# Designing a minibinder against a phage Receiver domain protein

The target is a cyclic-phosphate processing Receiver domain-containing protein from Stanwilliamsviridae, possibly just one domain of it: MRVWLDDLREAPDGWLWLTSSHAAINWLEWARMMNVHPQVWSFDHDLGGDDTSRIVVLWMCEHNFWPVECKVHSANPVGIEWLRGMIQRYAPEGTLK

The starting design is a helical minibinder of 83 residues: MRKEIIEKLSKLGKKVAEKYGIEFDEDVFREVLEELIDEKGDRVINYFQKIIEMAESGDPEDMQEYIAYMILLLEKVIERLKQ

Co-folded model of the target and the binder:
Amino acid sequence: MRVWLDDLREAPDGWLWLTSSHAAINWLEWARMMNVHPQVWSFDHDLGGDDTSRIVVLWMCEHNFWPVECKVHSANPVGIEWLRGMIQRYAPEGTLK
Amino acid sequence: MRKEIIEKLSKLGKKVAEKYGIEFDEDVFREVLEELIDEKGDRVINYFQKIIEMAESGDPEDMQEYIAYMILLLEKVIERLKQ
């Protein structure tokens, strides 16, 4: 199961498309309750308005609940550095691709 | 109310499973839903109701979200079928 978190760019074929941090966290709460881990999660940083995916990564840190693989597809260099840095430091070894 | 929720989710689950080429067994799907309600109570009922509301809303973002939630439920059914 592959998840694309992006408010503007459509998910690739066969990916689940989530468009906000709140939608992502709600989905992850239920995934955690069901003990279902996404195989791949690809993040955009900027999710429209003041919304970003930072709070989603912080949720994953807080609950120690990670996709098997994390990717970042943002065009925001500061956002890329922040997301990748947090995933590299706190997710299990090999999660960040 | 419980019966109506399960019936609506079963119809939605069949539709999503057909769209994504996922194996669907209505009896097993219903059993999974009943077990989740029995184990988790009102939080699960509220979650199921939210899925139905998103599916019925007609908002494109809600439609994307509802499909993502339905795939989670279908994944549990697939796990059961492999046992």

The site is largely hydrophobic, spanning a target strand (L16, W17, L18), a helical face (A23, N26, W27, W30, A31, M33, M34) and loop residues M1 and V36. The binder meets it with helix 4 and parts of helices 2 and 3. All structures and effects here come from computer prediction, not measurement. Each mutant is built on, and compared with, the best design so far, called the template. Substitutions always refer to the binder.

1. What happens when Y47, a helix 3 tyrosine resting on target W30, becomes lysine? Y47K is predicted to be tolerated, and the template stays. The lysine reaches target W30 and M33, while binder E65 loses target A23. Lysine's hydrocarbon stem can probably stand in for the ring.

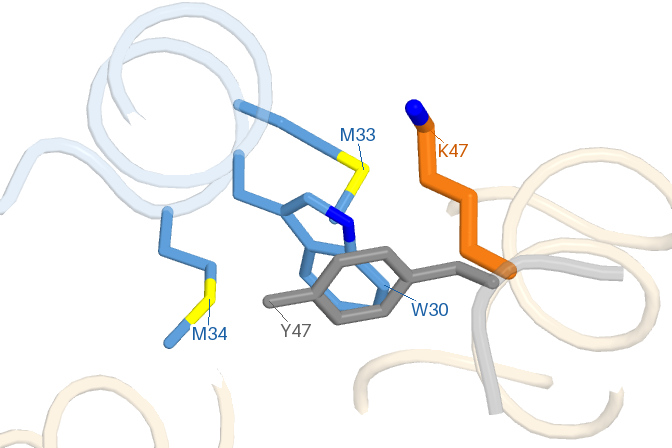
Y47K beside target W30, M33 and M34, with the old side chain gray, the new one orange and target residues blue. Here and below, any dashes link polar atoms that lie close in one sampled model; some don't hold up in repeat predictions, and the text doesn't count them.

2. How does Y69T fare, shrinking a helix 4 residue that lies against target N26 and W27? Predicted affinity hardly moves, so the template is unchanged. Threonine touches target W30 instead, and binder E65 gains a hydrogen bond to target N26, perhaps offsetting the lost packing.

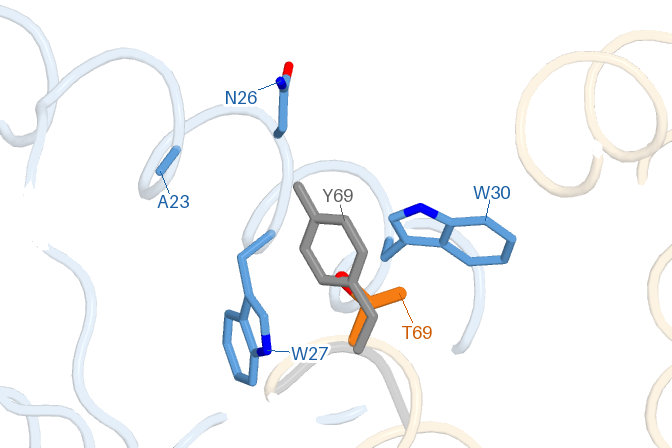
Y69T with target A23, N26, W27 and W30.

3. What about E65I/K76R? In helix 4, E65 touches target A23, while K76 contacts target M34 and V36 and hydrogen-bonds to the M34 backbone. The pair is expected to reduce affinity and is dropped. No reliable bound structure emerges, and neither substitution can be blamed individually.

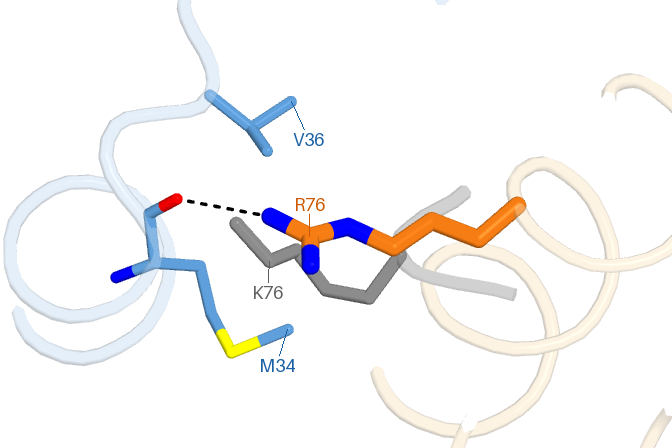
K76R with target M34 and V36.

4. What does E65A do, trimming the glutamate beside target A23 to a methyl group? The modelled interaction is about as strong as before, and the template keeps E65. Alanine makes no consistent contact with the target, suggesting that the glutamate contributes little here.

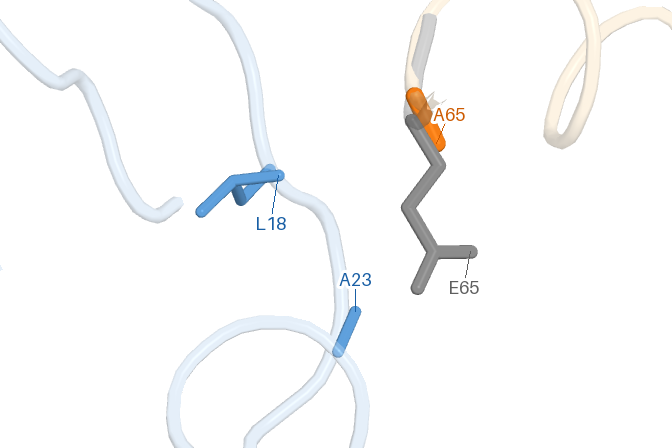
E65A with target L18 and A23.

5. Does it matter if Q64N shortens the helix 4 amide lying on target W17? This mutant is predicted to bind more tightly and becomes the template. Asparagine still rests on W17, so the contacts alone do not explain the gain.

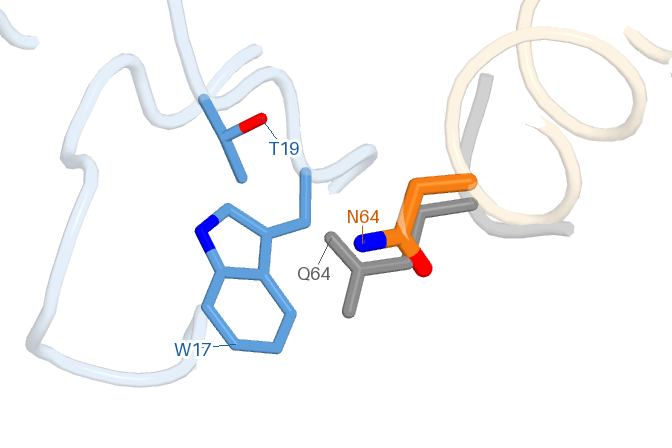
Q64N with target W17 and T19.

6. L72, on helix 4, sits among target M1, W27, W30, A31, M34 and V36. How does L72Y fit there? The modelled interaction gets much weaker, and leucine stays. The complex can no longer be placed with confidence. Tyrosine may be too bulky for this pocket, or its hydroxyl too polar.

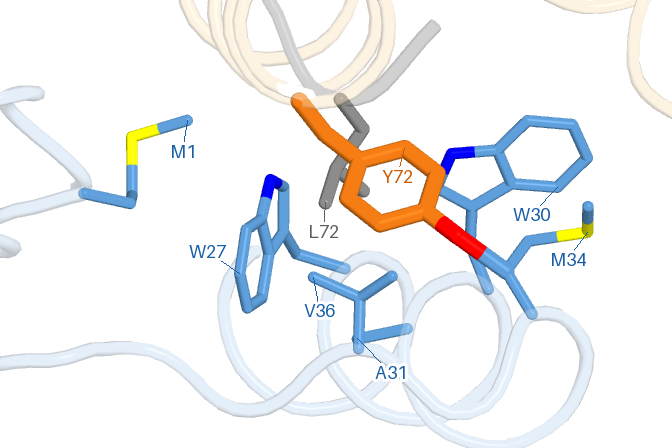
L72Y with target M1, W27, W30, A31, M34 and V36.

7. And L72F, which offers the same leucine pocket a ring without the hydroxyl? It is expected to reduce affinity sharply and is discarded. Again there is no dependable pose, which points to the ring's size and rigidity as the shared problem.

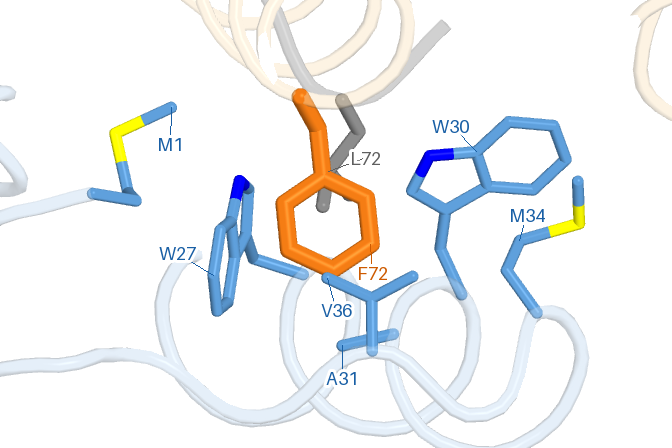
L72F with target M1, W27, W30, A31, M34 and V36.

8. What follows from L36G, at a helix 2 leucine that only grazes target M34? The substitution is predicted to be very damaging, so the template stands. The bound arrangement becomes uncertain. So light a contact hardly explains this; more likely, glycine loosens the helix and removes packing within the binder.

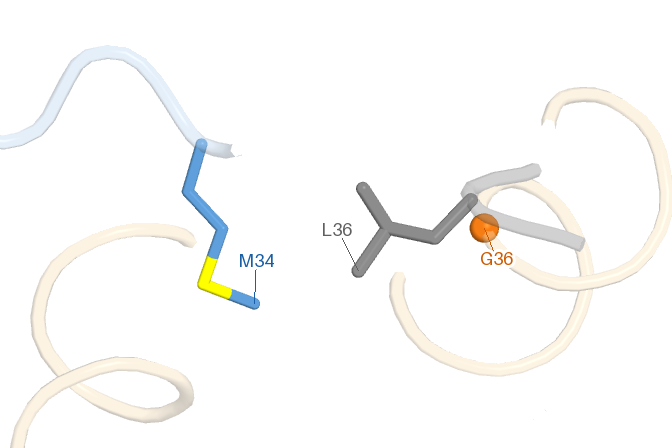
L36G with target M34.

9. What if E65D keeps the charge next to target A23 but shortens the side chain? The mutant is predicted to bind more weakly and is set aside. Aspartate merely brushes target L18 and A23, although binder N64 gains a hydrogen bond to the target W17 backbone. Since alanine is tolerated here, lost contact is an unlikely cause; aspartate's poor fit in helices may matter more.

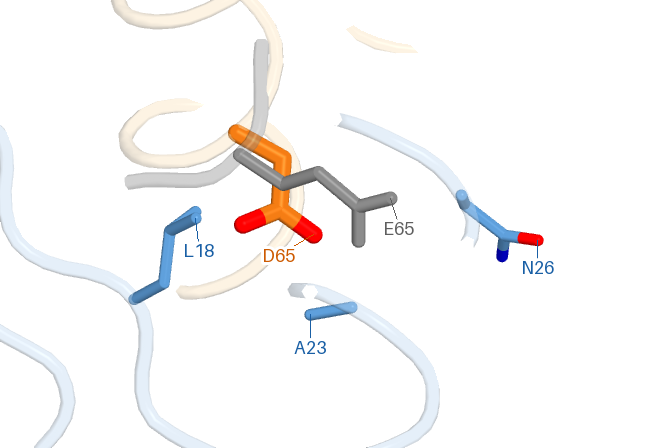
E65D with target L18, A23 and N26.

10. A68, on helix 4, touches target L16 and hydrogen-bonds through its backbone to target W27. What is the effect of A68R? In the prediction it scores far below the template, which is retained. No convincing complex forms, probably because a long, charged side chain cannot fit where the helix runs so close to the target.

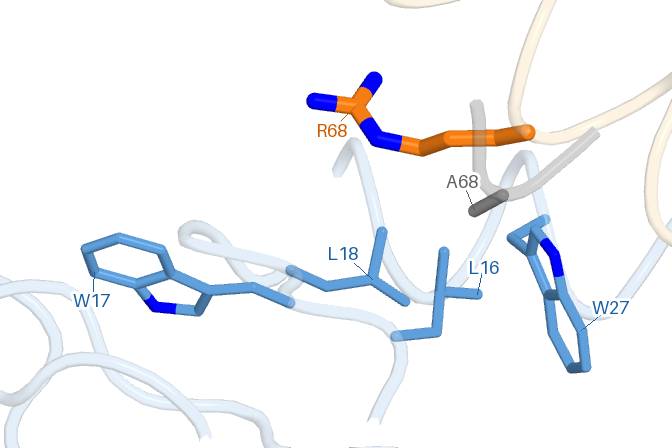
A68R with target L16, W17, L18 and W27.

11. How does flexible methionine compare with leucine in the pocket around target W27, W30 and M34? L72M is expected to reduce affinity, and leucine remains. Methionine reaches all the same target residues; binder K40 gains a hydrogen bond to the target M33 backbone, while binder N64 loses target W17. The longer side chain may shift the helix.

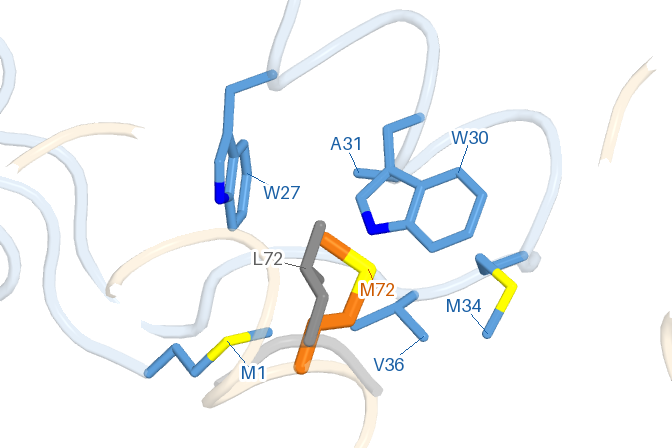
L72M with target M1, W27, W30, A31, M34 and V36.

12. What does Y69L bring to the tyrosine's place against target N26 and W27? It is predicted to be advantageous and gives us a new template. Leucine keeps the W27 contact. Binder E65 now hydrogen-bonds to target N26 and binder A68 reaches target L18, though binder R43 loses target M33. Threonine also allows that hydrogen bond without a gain, so leucine's hydrophobic fit on W27 may be the difference.

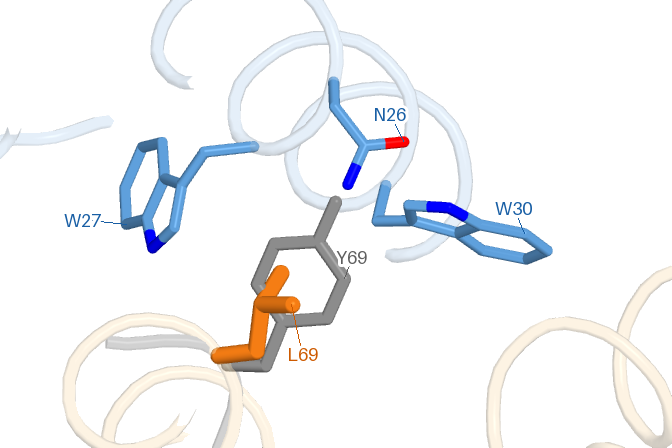
Y69L with target N26, W27 and W30.

13. I71 lies on target L16, midway along helix 4. Where does I71P lead? The modelled interaction gets far weaker, and isoleucine is kept. No trustworthy pose remains. Proline lacks a backbone NH and probably kinks the main binding helix.

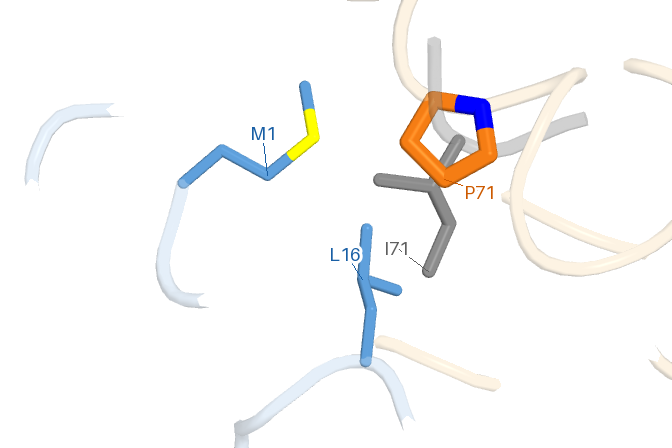
I71P with target M1 and L16.

14. Binder L36 now rests against target M34. What changes with its isomer, in L36I? Predicted binding is essentially the same, and the template stays. Isoleucine holds the M34 contact, while binder V44 loses target M33. Together with the glycine result, this suggests that hydrophobic bulk counts for more than exact shape here.

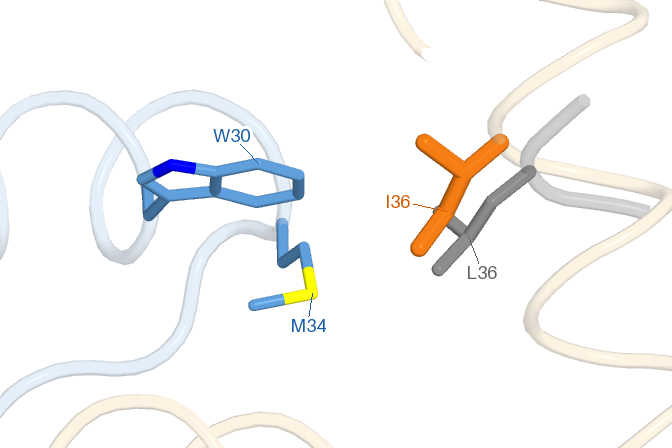
L36I with target W30 and M34.

15. What comes of E61K/N64P, early in helix 4, where E61 touches target T19 and N64 touches target W17? The pair is expected to enhance affinity, and both enter the template. Lysine has no lasting target contact, while proline lies on W17. Proline can pack well on aromatic rings and is easier to accommodate near a helix's start, but either substitution could be responsible.

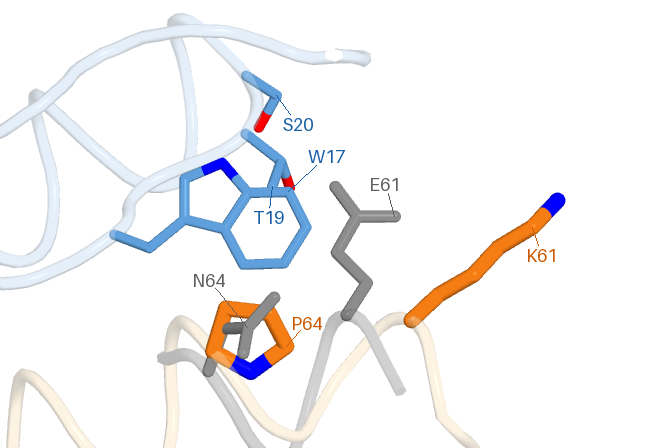
E61K/N64P with target W17, T19 and S20.

16. How does L73Q fare, putting an amide in place of a helix 4 leucine that touches target M34? Predicted binding is weaker, so leucine is retained. Glutamine still meets M34, but a polar group presumably suits this greasy surface less well.

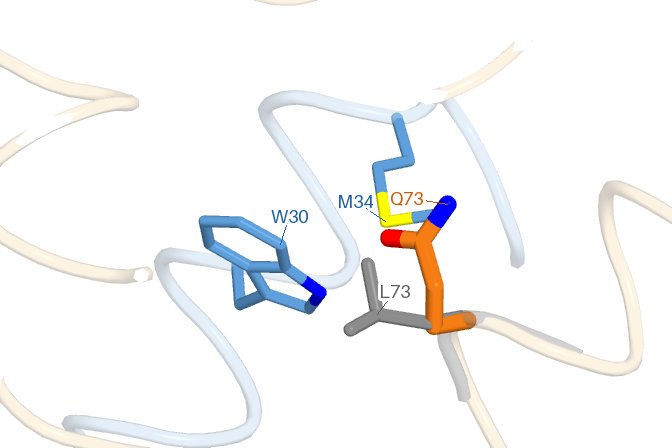
L73Q with target W30 and M34.

17. A68 now contacts target L16 and L18 and keeps its backbone hydrogen bond to target W27. What does the hydrophobic A68I do? It is predicted to be severely damaging, and alanine stays. As with arginine, the binder finds no reliable placement, suggesting that space is the limit whatever the charge.

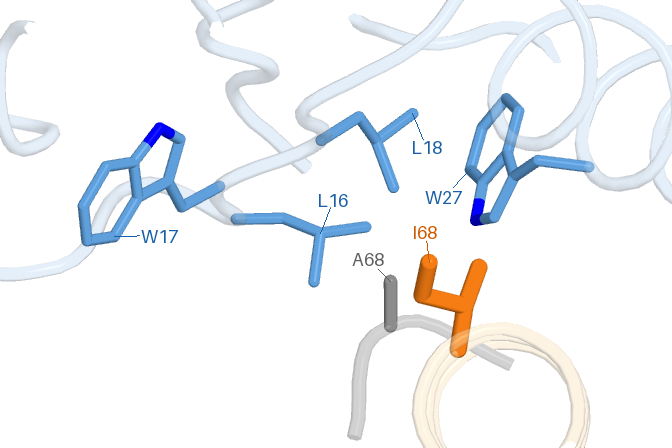
A68I with target L16, W17, L18 and W27.

18. What if L69Y returns tyrosine to where leucine now contacts target W27 and W30? The modelled interaction gets much weaker, and the template keeps leucine. Tyrosine again lies on target N26 and W27, while binder E65 loses its hydrogen bond to N26 and binder A68 loses target L18. The ring may hold the helix away. The loss exceeds the earlier gain, perhaps because E61K/N64P has changed the context.

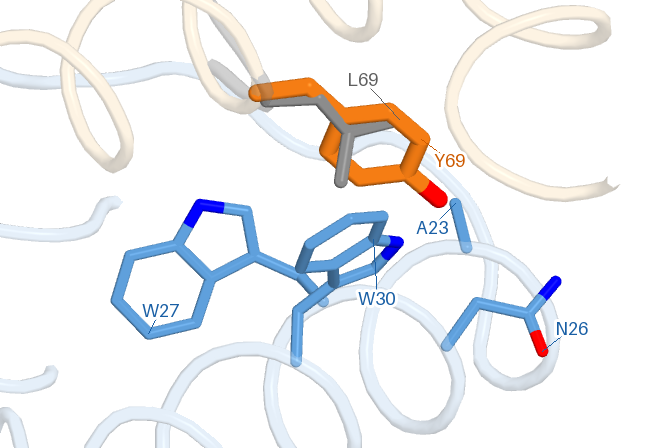
L69Y with target A23, N26, W27 and W30.

19. L72 currently contacts target W27, W30, A31, M34 and V36. What does the shorter, branched L72V do? It is predicted to bind much more tightly and becomes the template. Valine keeps all these partners except A31. Binder K40 gains target M34, R43 gains target M33, and Y47 hydrogen-bonds to the target N26 backbone. Meanwhile binder V44 loses target M33, and E65 loses target L18 and its hydrogen bond to N26. A smaller side chain plausibly lets the binder settle so that helices 2 and 3 engage better.

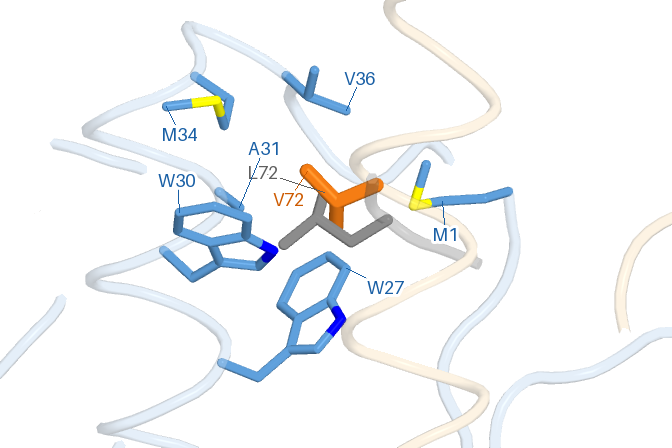
L72V with target M1, W27, W30, A31, M34 and V36.

This last mutant is the best overall. It carries E61K/Q64P/Y69L/L72V relative to the start, has a confidently modelled interface, and is predicted to bind far more tightly than the starting design: MRKEIIEKLSKLGKKVAEKYGIEFDEDVFREVLEELIDEKGDRVINYFQKIIEMAESGDPKDMPEYIALMIVLLEKVIERLKQ

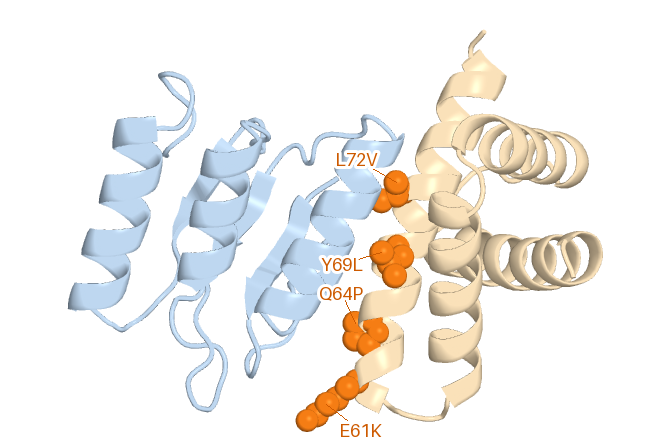
The final complex, with the target pale blue, the binder pale orange and side chains that differ from the start as orange spheres.

What does this target want from a binder? The predictions favor an unbroken helix 4 with compact hydrophobic side chains: alanine at 68 by target L16 and W27, leucine at 69 on target W27 and W30, and valine at 72 among target W27, W30, M34 and V36. Binder I71 and L73 extend this surface, and position 36 appears to need a sizeable hydrophobic residue. Proline at 64, on target W17, is favored in combination with K61.

At the rim of the final model, binder Y47 and K50 hydrogen-bond to target N26, and binder K76 to the target M34 backbone, though these bonds are not shown to be essential. In earlier templates, position 47 accepts lysine and position 65 alanine. The predictions argue against rings or methionine at 72, larger residues at 68, tyrosine at 69, proline at 71, glycine at 36, aspartate at 65 and glutamine at 73.